The target is a tetratricopeptide repeat protein from Paenactinomyces guangxiensis.

Target sequence: MSLNVFLSRRVTSSILCRMLSNAKTCFQAALELEGNIQKKYLTIKTYTQSGLLYLKQNKMDLAQRTIEEAVRRGKKFHDDYRLVQALIGLGHCYLKQSKDLKGLKIFEEALELSKKHSFNLPMFDILLEITDICKRNNLPTYQKYVDDFQQAAIQLRKGGAG

Starting minibinder sequence: NKKEKELDKIIKKLKKLEKLLEKIADMYKELKAVSKSDSKKREKIKKRLSKIIVKFITDLNKPLEEYFEVVS

This is the structural model for those sequences.
């Protein structure tokens, strides 16, 4: 990676973090004006992405709290697609903290929602994480999830998700 | 080069969003200062503030995604 690209990444990350920190007032205003906000469900995605940025910076507590807010909003607004994305993010928070079994529970919740709504691409991604956790922890459910993963891969190919 | 150009585009978008945040903060402060009995003025500010909040949230998601694509 060139020095210019490295410096540009650091500048961009710094601006992003400052903006997300300053965006708290915007999110509070959005909550107070909830009846007037037509696209409030997009805050679910914003909290998820913000939390993943904090996680990349090793700010574990901030990352987890931020993504938990995304989960809360996903449930509140009944946006199950964005809720699945938030739960995947929360699962990754637990994995980064070496809390594999907590992460597994979260990914299993995301899987059930994905199955309910036939969210095939999230289902495939979640099963990849679950099988890896089960293998590394020698869990008896490993083979069951491998079978589920193979079925999800077949469904993606049939759906033209290339 | 290509990654550097992409990061420059992201920075330009983020700087515009910082200006939008400043406007949101100012309008929110203005709303808090208006008497609760002056419902006409409060509703006018709320309507404008709601539009700017929607624009900020909408426009923020894309540069966040683009940043993760560049650094992944």
């Amino acid at each position: 990676m060139s020095l210019n690209v490295f410096l540009s990444r650091r500048v961009t990350s710094s601006i992003l973090c400052r903006m997300l920190s300053n965006a708290k007032t915007c999110f509070q205003a959005a909550l107070e004006l909830e009846g007037n906000i037509q696209k409030k469900y997009l805050t679910i995605k914003t909290y998820t992405q913000s939390g993943l940025l904090y996680l990349k910076q090793n700010k574990m507590d901030l990352a987890q709290r931020t993504i938990e807010e995304a989960v809360r909003r996903g449930k509140k607004f009944h946006d199950d697609y964005r809720l699945v994305q938030a739960l995947i993010g929360l699962g990754h928070c637990y994995l980064k903290q070496s809390k594999d079994l907590k992460g597994l529970k979260i990914f299993e919740e995301a899987l059930e929602l994905s199955k309910k709504h036939s969210f095939n691409l999230p289902m495939f991604d979640i099963l990849l994480e679950i099988t890896d956790i089960c293998k590394r922890n020698n869990l008896p459910t490993y083979q069951k999830y491998v079978d589920d993963f193979q079925q999800a891969a077949i469904q993606l190919r049939k759906g033209g998700a290339g | 080069n290509k990654k550097e150009k992409e990061l420059d585009k992201i920075i330009k978008k983020l700087k515009k969003l910082e200006k939008l945040l400043e406007k949101i903060a100012d309008m929110y402060k203005e709303l808090k200062a208006v008497s609760k009995s002056d419902s006409k003025k409060r509703e006018k500010i709320k309507k404008r503030l709601s539009k700017i909040i929607v624009k900020f949230i909408t426009d923020l998601n894309k540069p966040l995604e683009e940043y993760f694509e560049v650094v992944s």

All structures and binding outcomes here are computed predictions, not laboratory measurements.

## Round 1: L14→V and I24→Y

Each round mutates the parent, meaning the best binder so far. In the starting design, L14 rests against the target's I15, L16 and M19, and I24 against its C26. Do L14→V and I24→Y improve or worsen binding?

They worsen predicted binding sharply, leaving no reliable bound pose. Valine suits helices poorly and tyrosine adds bulk, so either could be responsible.

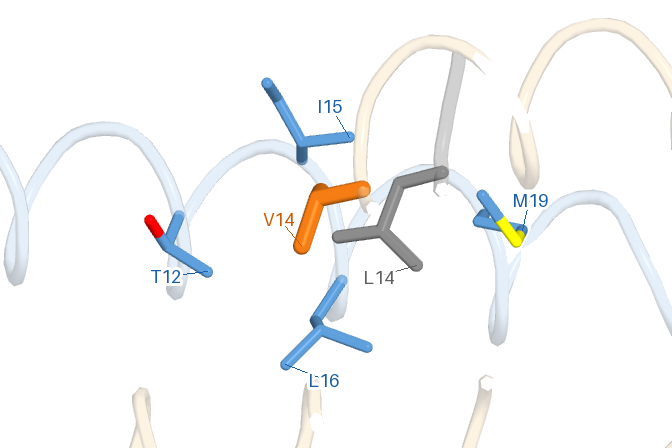
L14→V near target T12, I15, L16 and M19, with the old side chain gray, the new one orange and target residues blue. Here and below, any dashes link polar atoms that lie close in one sampled model; only those that persist from model to model count as bonds in the text.

## Round 2: L31→F and E65→V

Binder L31 grazes target L33, while E65 forms a salt bridge with target K45. How does a variant with L31→F and E65→V compare with the parent?

Its predicted affinity falls far short, and its placement is uncertain. Valine cannot keep the charge pair, and phenylalanine may be too large for its spot.

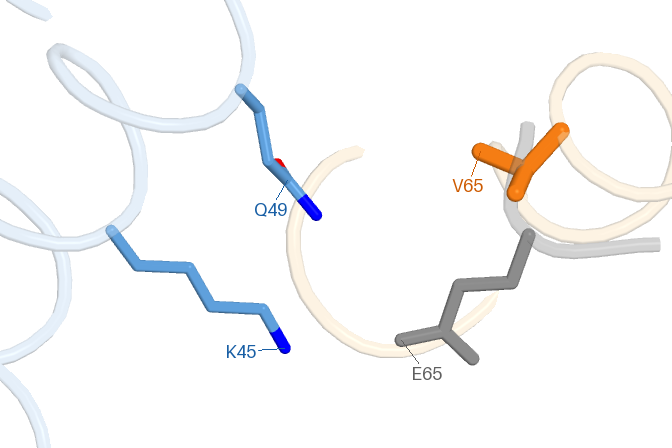
E65→V beside target K45 and Q49.

## Round 3: K46→I and L60→W

Binder K46 leans on target L33, and loop residue L60 brushes the target's M19, L20 and T46. Would binding suffer with K46→I and L60→W?

Yes, it is predicted to suffer badly. With no dependable complex to inspect, the cause stays open.

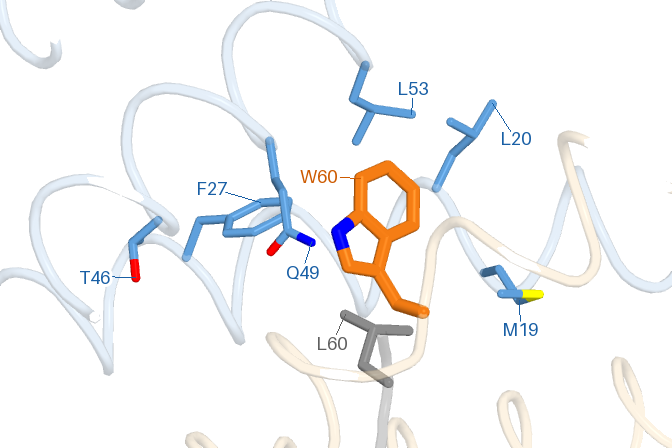
L60→W among target M19, L20, F27 and T46.

## Round 4: Y28→K and L64→R

Binder Y28 lies across the target's T25, A29 and E32, hydrogen bonding to the last. Binder L64 meets target L16 and Q49. Do Y28→K and L64→R give a tighter hold?

Seemingly not: the modelled grip loosens drastically, and no clear pose emerges. Charged side chains may be poor substitutes where a ring and a leucine provide packing.

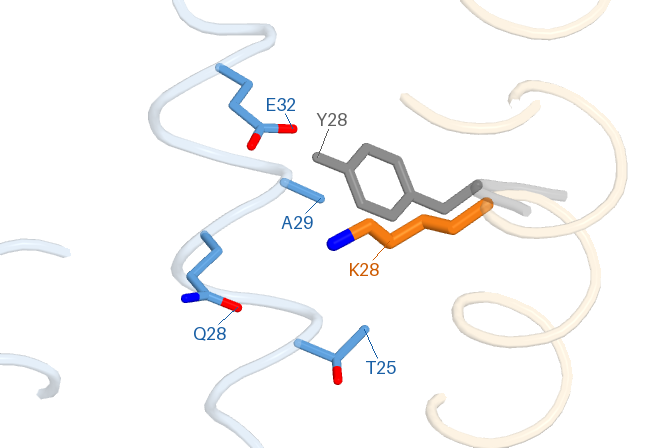
Y28→K facing target T25, Q28, A29 and E32.

## Round 5: E18→I and V71→T

Binder E18 makes a salt bridge with target R18 and touches M19. Binder V71 sits against target R9 and K56, its backbone hydrogen bonded to R9. Do E18→I and V71→T cost us anything?

Yes, much of the predicted binding is lost, along with any trustworthy pose. Removing the charge opposite R18 is a possible cause, though it is not tested alone.

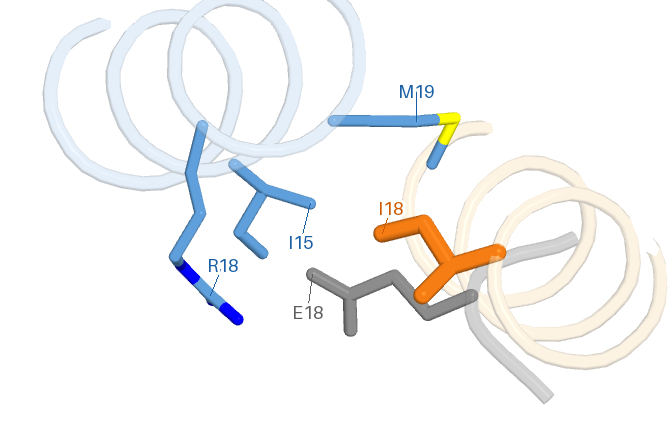
E18→I near target I15, R18 and M19.

## Round 6: I57→L and V71→T

In the binder's second helix, I57 contacts target L42 and T43, while V71 sits by target R9 and K56. What is the impact of pairing I57→L with V71→T?

Positive, according to the prediction, and this becomes the parent. L57 also reaches target T46, and T71 adds hydrogen bonding to target K56, although binder K32 loses its salt bridge to target E32. Snugger packing, the new hydroxyl or both may help. Threonine is evidently tolerable here, which casts suspicion on E18→I in the previous round.

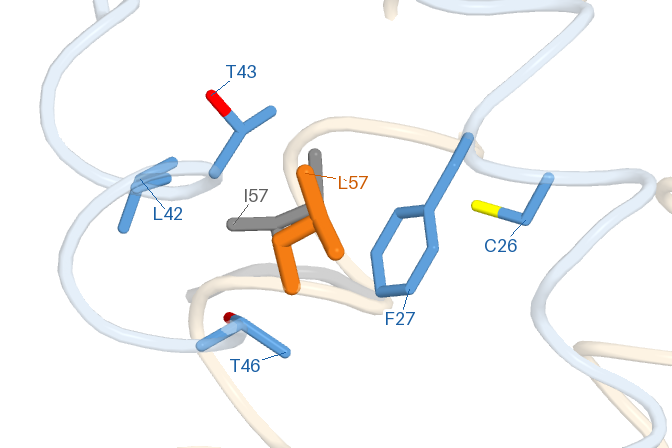
I57→L beside target L42, T43 and T46.

## Round 7: Y28→G and Y67→H

Binder Y28 covers the target's T25, Q28, A29 and E32. In the third helix, Y67 spans target T12, S13, L16, L53 and K56. Do Y28→G and Y67→H help or hurt?

They hurt predicted binding severely, and the binder finds no convincing position. Glycine removes a side chain and can loosen a helix, while histidine offers less nonpolar surface than tyrosine, so both patches may weaken.

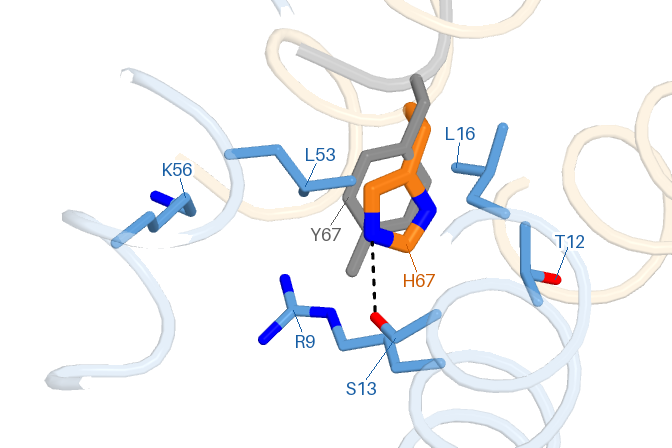
Y67→H among target T12, S13, L16 and L53.

## Round 8: L7→I and D8→T

Binder L7 touches the target's S8, R9 and T12, and binder D8 only skims S8. How does the L7→I, D8→T variant measure up?

It closely matches the parent in predicted affinity and is not kept. I7 retains only target S8, and T8 has no lasting contact. Binder I11 loses its packing and E18 its salt bridge, while Y67 gains a hydrogen bond to target S13. The start of the first helix seems fairly forgiving.

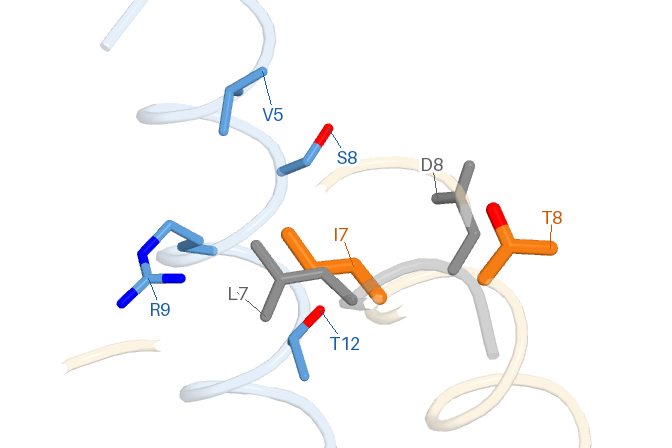
L7→I and D8→T near target V5, S8, R9 and T12.

## Round 9: L60→I and T71→E

Binder L60 lightly touches target M19, L20 and T46, and T71 hydrogen bonds with target R9 and K56. Would L60→I and T71→E weaken binding?

No, it is expected to hold steady, and the parent stays. I60 remains loosely engaged. E71 trades threonine's hydrogen bonds for a salt bridge to target R9, perhaps an even exchange.

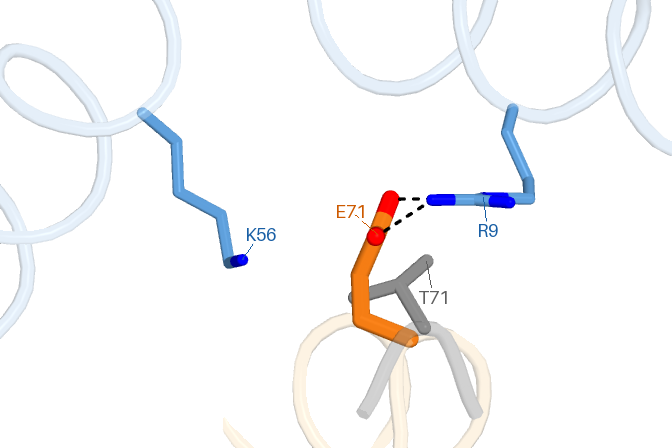
T71→E beside target R9 and K56.

## Round 10: L17→W and L64→T

Binder L17 presses on target M19, and L64 on target L16 and Q49. Does the binder cling more tightly with L17→W and L64→T?

Apparently not: its computed grip is far weaker and its pose unresolved. Tryptophan might crowd M19, or the short, polar threonine might leave a gap beside L16.

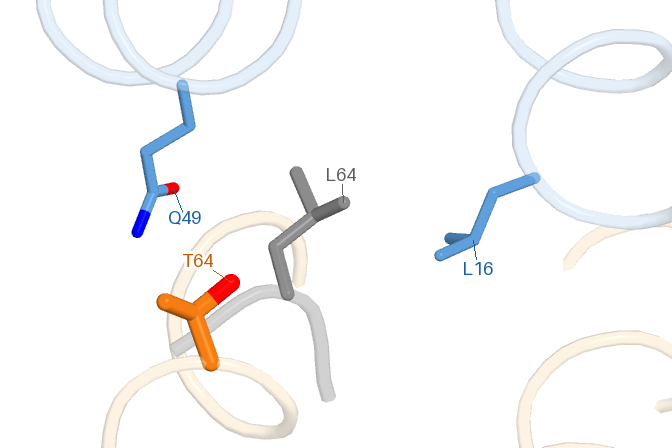
L64→T near target L16 and Q49.

## Round 11: I53→F and Y67→W

Binder I53 nestles against target C26, A29 and A30, and Y67 covers the patch around target T12, L16 and L53. Is there a price for I53→F and Y67→W?

Yes, a steep one in predicted binding. F53 now meets target F27, A30 and I37, and W67 hydrogen bonds to target T12. Meanwhile, binder Y28 loses target T25, Q28 and its hydrogen bond to E32. The larger rings may make their contacts at the expense of the surrounding fit.

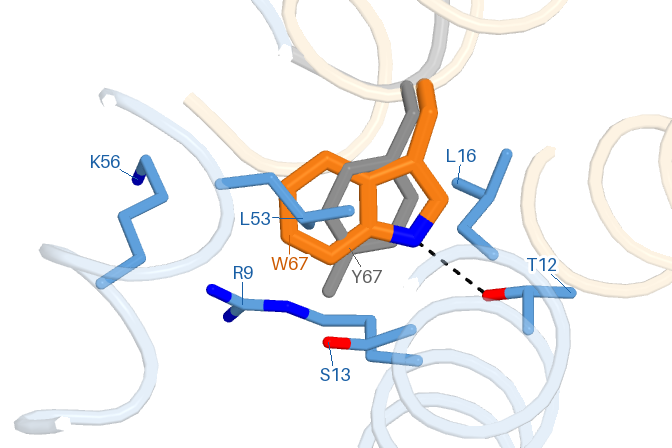
Y67→W among target T12, S13, L16, L53 and K56.

## Round 12: I11→V and F56→Y

Binder I11 contacts target T12 and I15, while F56 lies against target M19, A23 and C26. What effect do I11→V and F56→Y have?

Strongly negative, the prediction suggests, with no credible pose. Both look conservative, but valine trims packing, and tyrosine may push a hydroxyl into nonpolar surroundings.

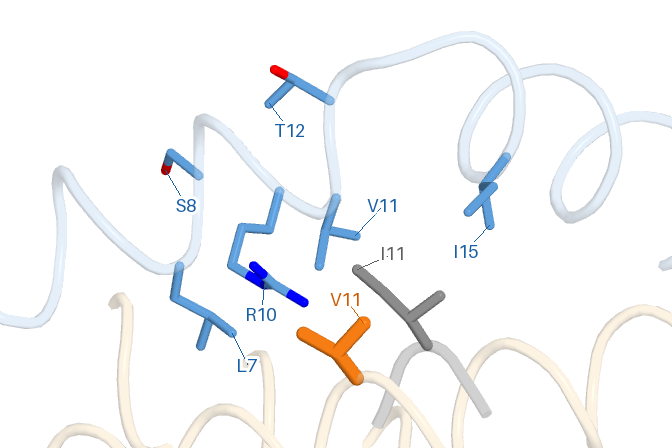
I11→V near target S8, V11, T12 and I15.

## Round 13: L7→F and T71→D

Binder L7 rests on target S8, R9 and T12, and T71 hydrogen bonds to target R9 and K56. Do L7→F and T71→D improve or worsen binding?

They improve predicted binding, and both carry forward. D71 forms salt bridges with both R9 and K56, whereas F7 makes no persistent contact and binder E18 loses its salt bridge. Aspartate may fit this basic pair better than the longer glutamate does, but its effect cannot be separated from that of L7→F.

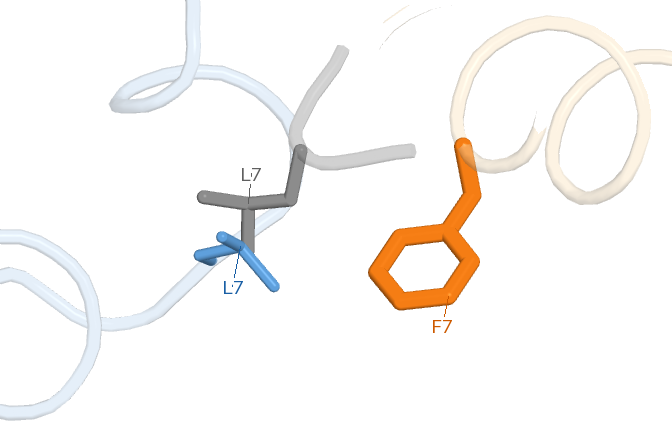
The binder's L7→F, shown with the target's own L7.

## Round 14: Y67→D and F68→T

Binder Y67 touches a broad patch including target R9, T12 and L16, and F68 meets target Q49, L52, L53 and K56. How does the Y67→D, F68→T variant compare with the parent?

It falls far below in predicted affinity and cannot be placed reliably. Small polar residues probably cannot replace the packing of these neighboring rings.

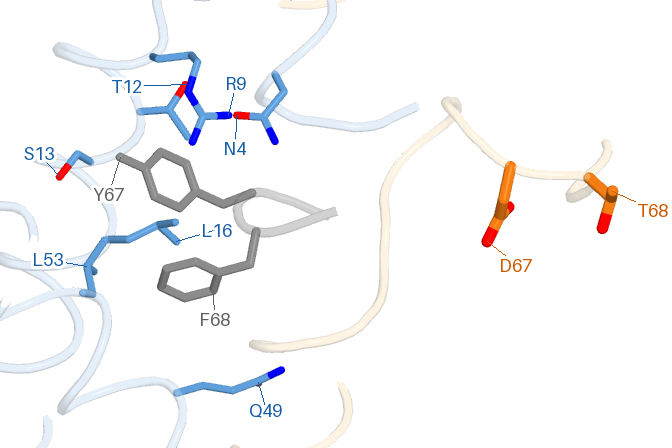
Y67→D and F68→T near target R9, T12, L16, Q49 and L53.

## Round 15: Y28→S and L60→W

Binder Y28 contacts target Q28, A29 and E32, while L60 skims target M19, L20 and T46. Would binding suffer under Y28→S and L60→W?

Yes, predicted binding drops. W60 settles against target L16, M19 and L20, but S28 scarcely reaches target A29, and the hydrogen bond to E32 disappears. The added packing may not repay the loss of tyrosine.

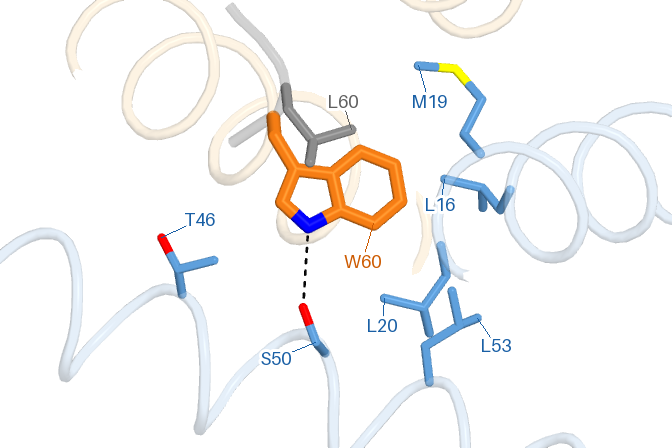
L60→W beside target L16, M19 and L20.

## Round 16: L14→A and E22→K

Binder L14 now rests only on target I15, and E22 has no stable partner on the target. Do L14→A and E22→K tighten the hold?

Seemingly yes: predicted binding improves, giving a new parent. A14 only brushes target I15, and K22 target N22, but the pose shifts. Binder E18 regains its salt bridge to target R18 and presses against I15, while some packing elsewhere is lost. The smaller side chain or the reversed charge may permit a better seating; their own contacts explain little.

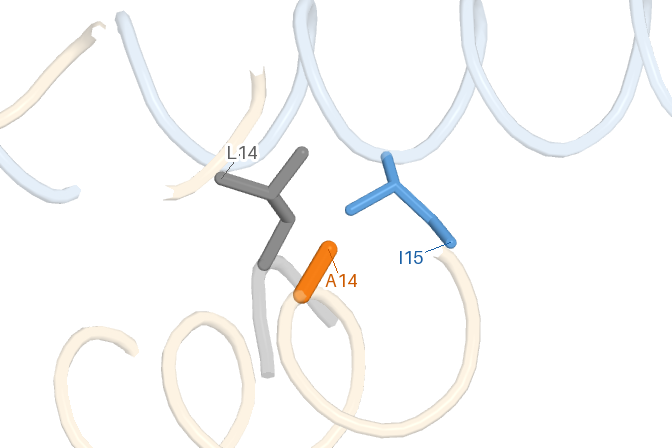
L14→A beside target I15.

## Round 17: L49→H and V70→E

Binder L49 leans against target L33, and V70 just reaches target T12. Do L49→H and V70→E cost any binding?

Yes, the predicted loss is large, and no definite pose remains. Histidine may spoil the nonpolar contact between leucines, though the new glutamate could also contribute.

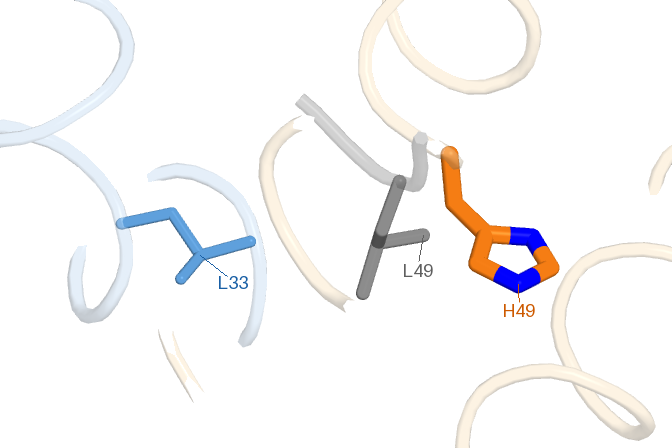
L49→H beside target L33.

## Round 18: L60→Q and F68→I

In the shifted pose, binder L60 touches target Q49 and hydrogen bonds through its backbone to target K45. Binder F68 lies on target I15 and M19. How do L60→Q and F68→I affect binding?

Very negatively, by prediction. Q60 hardly engages K45 and Q49, and I68 leaves its patch, merely grazing target K56. Binder K62 also loses its backbone hydrogen bond to target Q49, suggesting that the loop and third helix come unseated together.

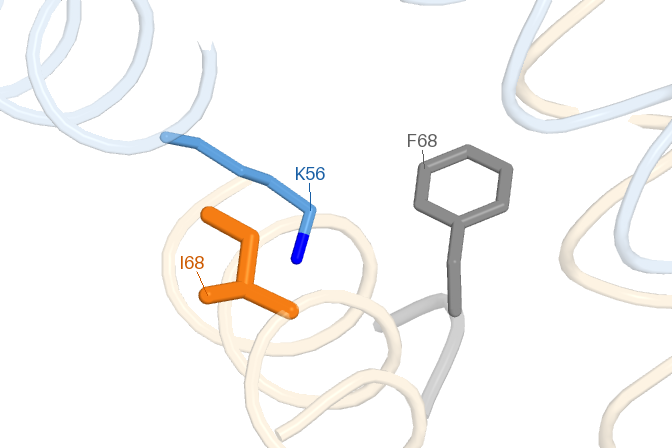
F68→I with target K56.

## What this target wants

The best design is the round 16 variant, carrying L7→F, L14→A, E22→K, I57→L and V71→D. It is predicted to bind far better than the start.

Its sequence: NKKEKEFDKIIKKAKKLEKLLKKIADMYKELKAVSKSDSKKREKIKKRLSKIIVKFLTDLNKPLEEYFEVDS

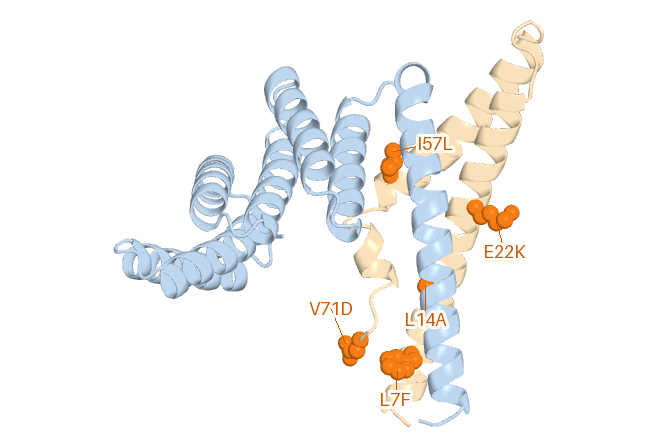
The whole final complex, with the target pale blue, the binder pale orange and side chains that differ from the start as orange spheres.

The predictions favor nonpolar packing supported by well-placed polar contacts. Binder L21 and I24 cover the area around target C26, while L49, I53, V54 and L57 follow the target from A29 to L42. Binder L64 and the aromatic F68 converge on target M19. Around these, an acidic E18 pairs with target R18, Y28 and a basic K32 engage target E32, and the backbone around L60 hydrogen bonds to target K45 and Q49.

Alanine at binder position 14, leucine at 57 and aspartate at 71 each accompany a predicted gain, although D71's salt bridges are absent from the final pose. Position 7 tolerates other nonpolar residues.

Because the mutations come in pairs, lessons about single positions are tentative. Still, the predictions favor keeping the binder's aromatic Y28, F56, Y67 and F68, preserving the charge at 18, and avoiding polar replacements at 49 and 64 or bulky rings at 17, 24 and 53.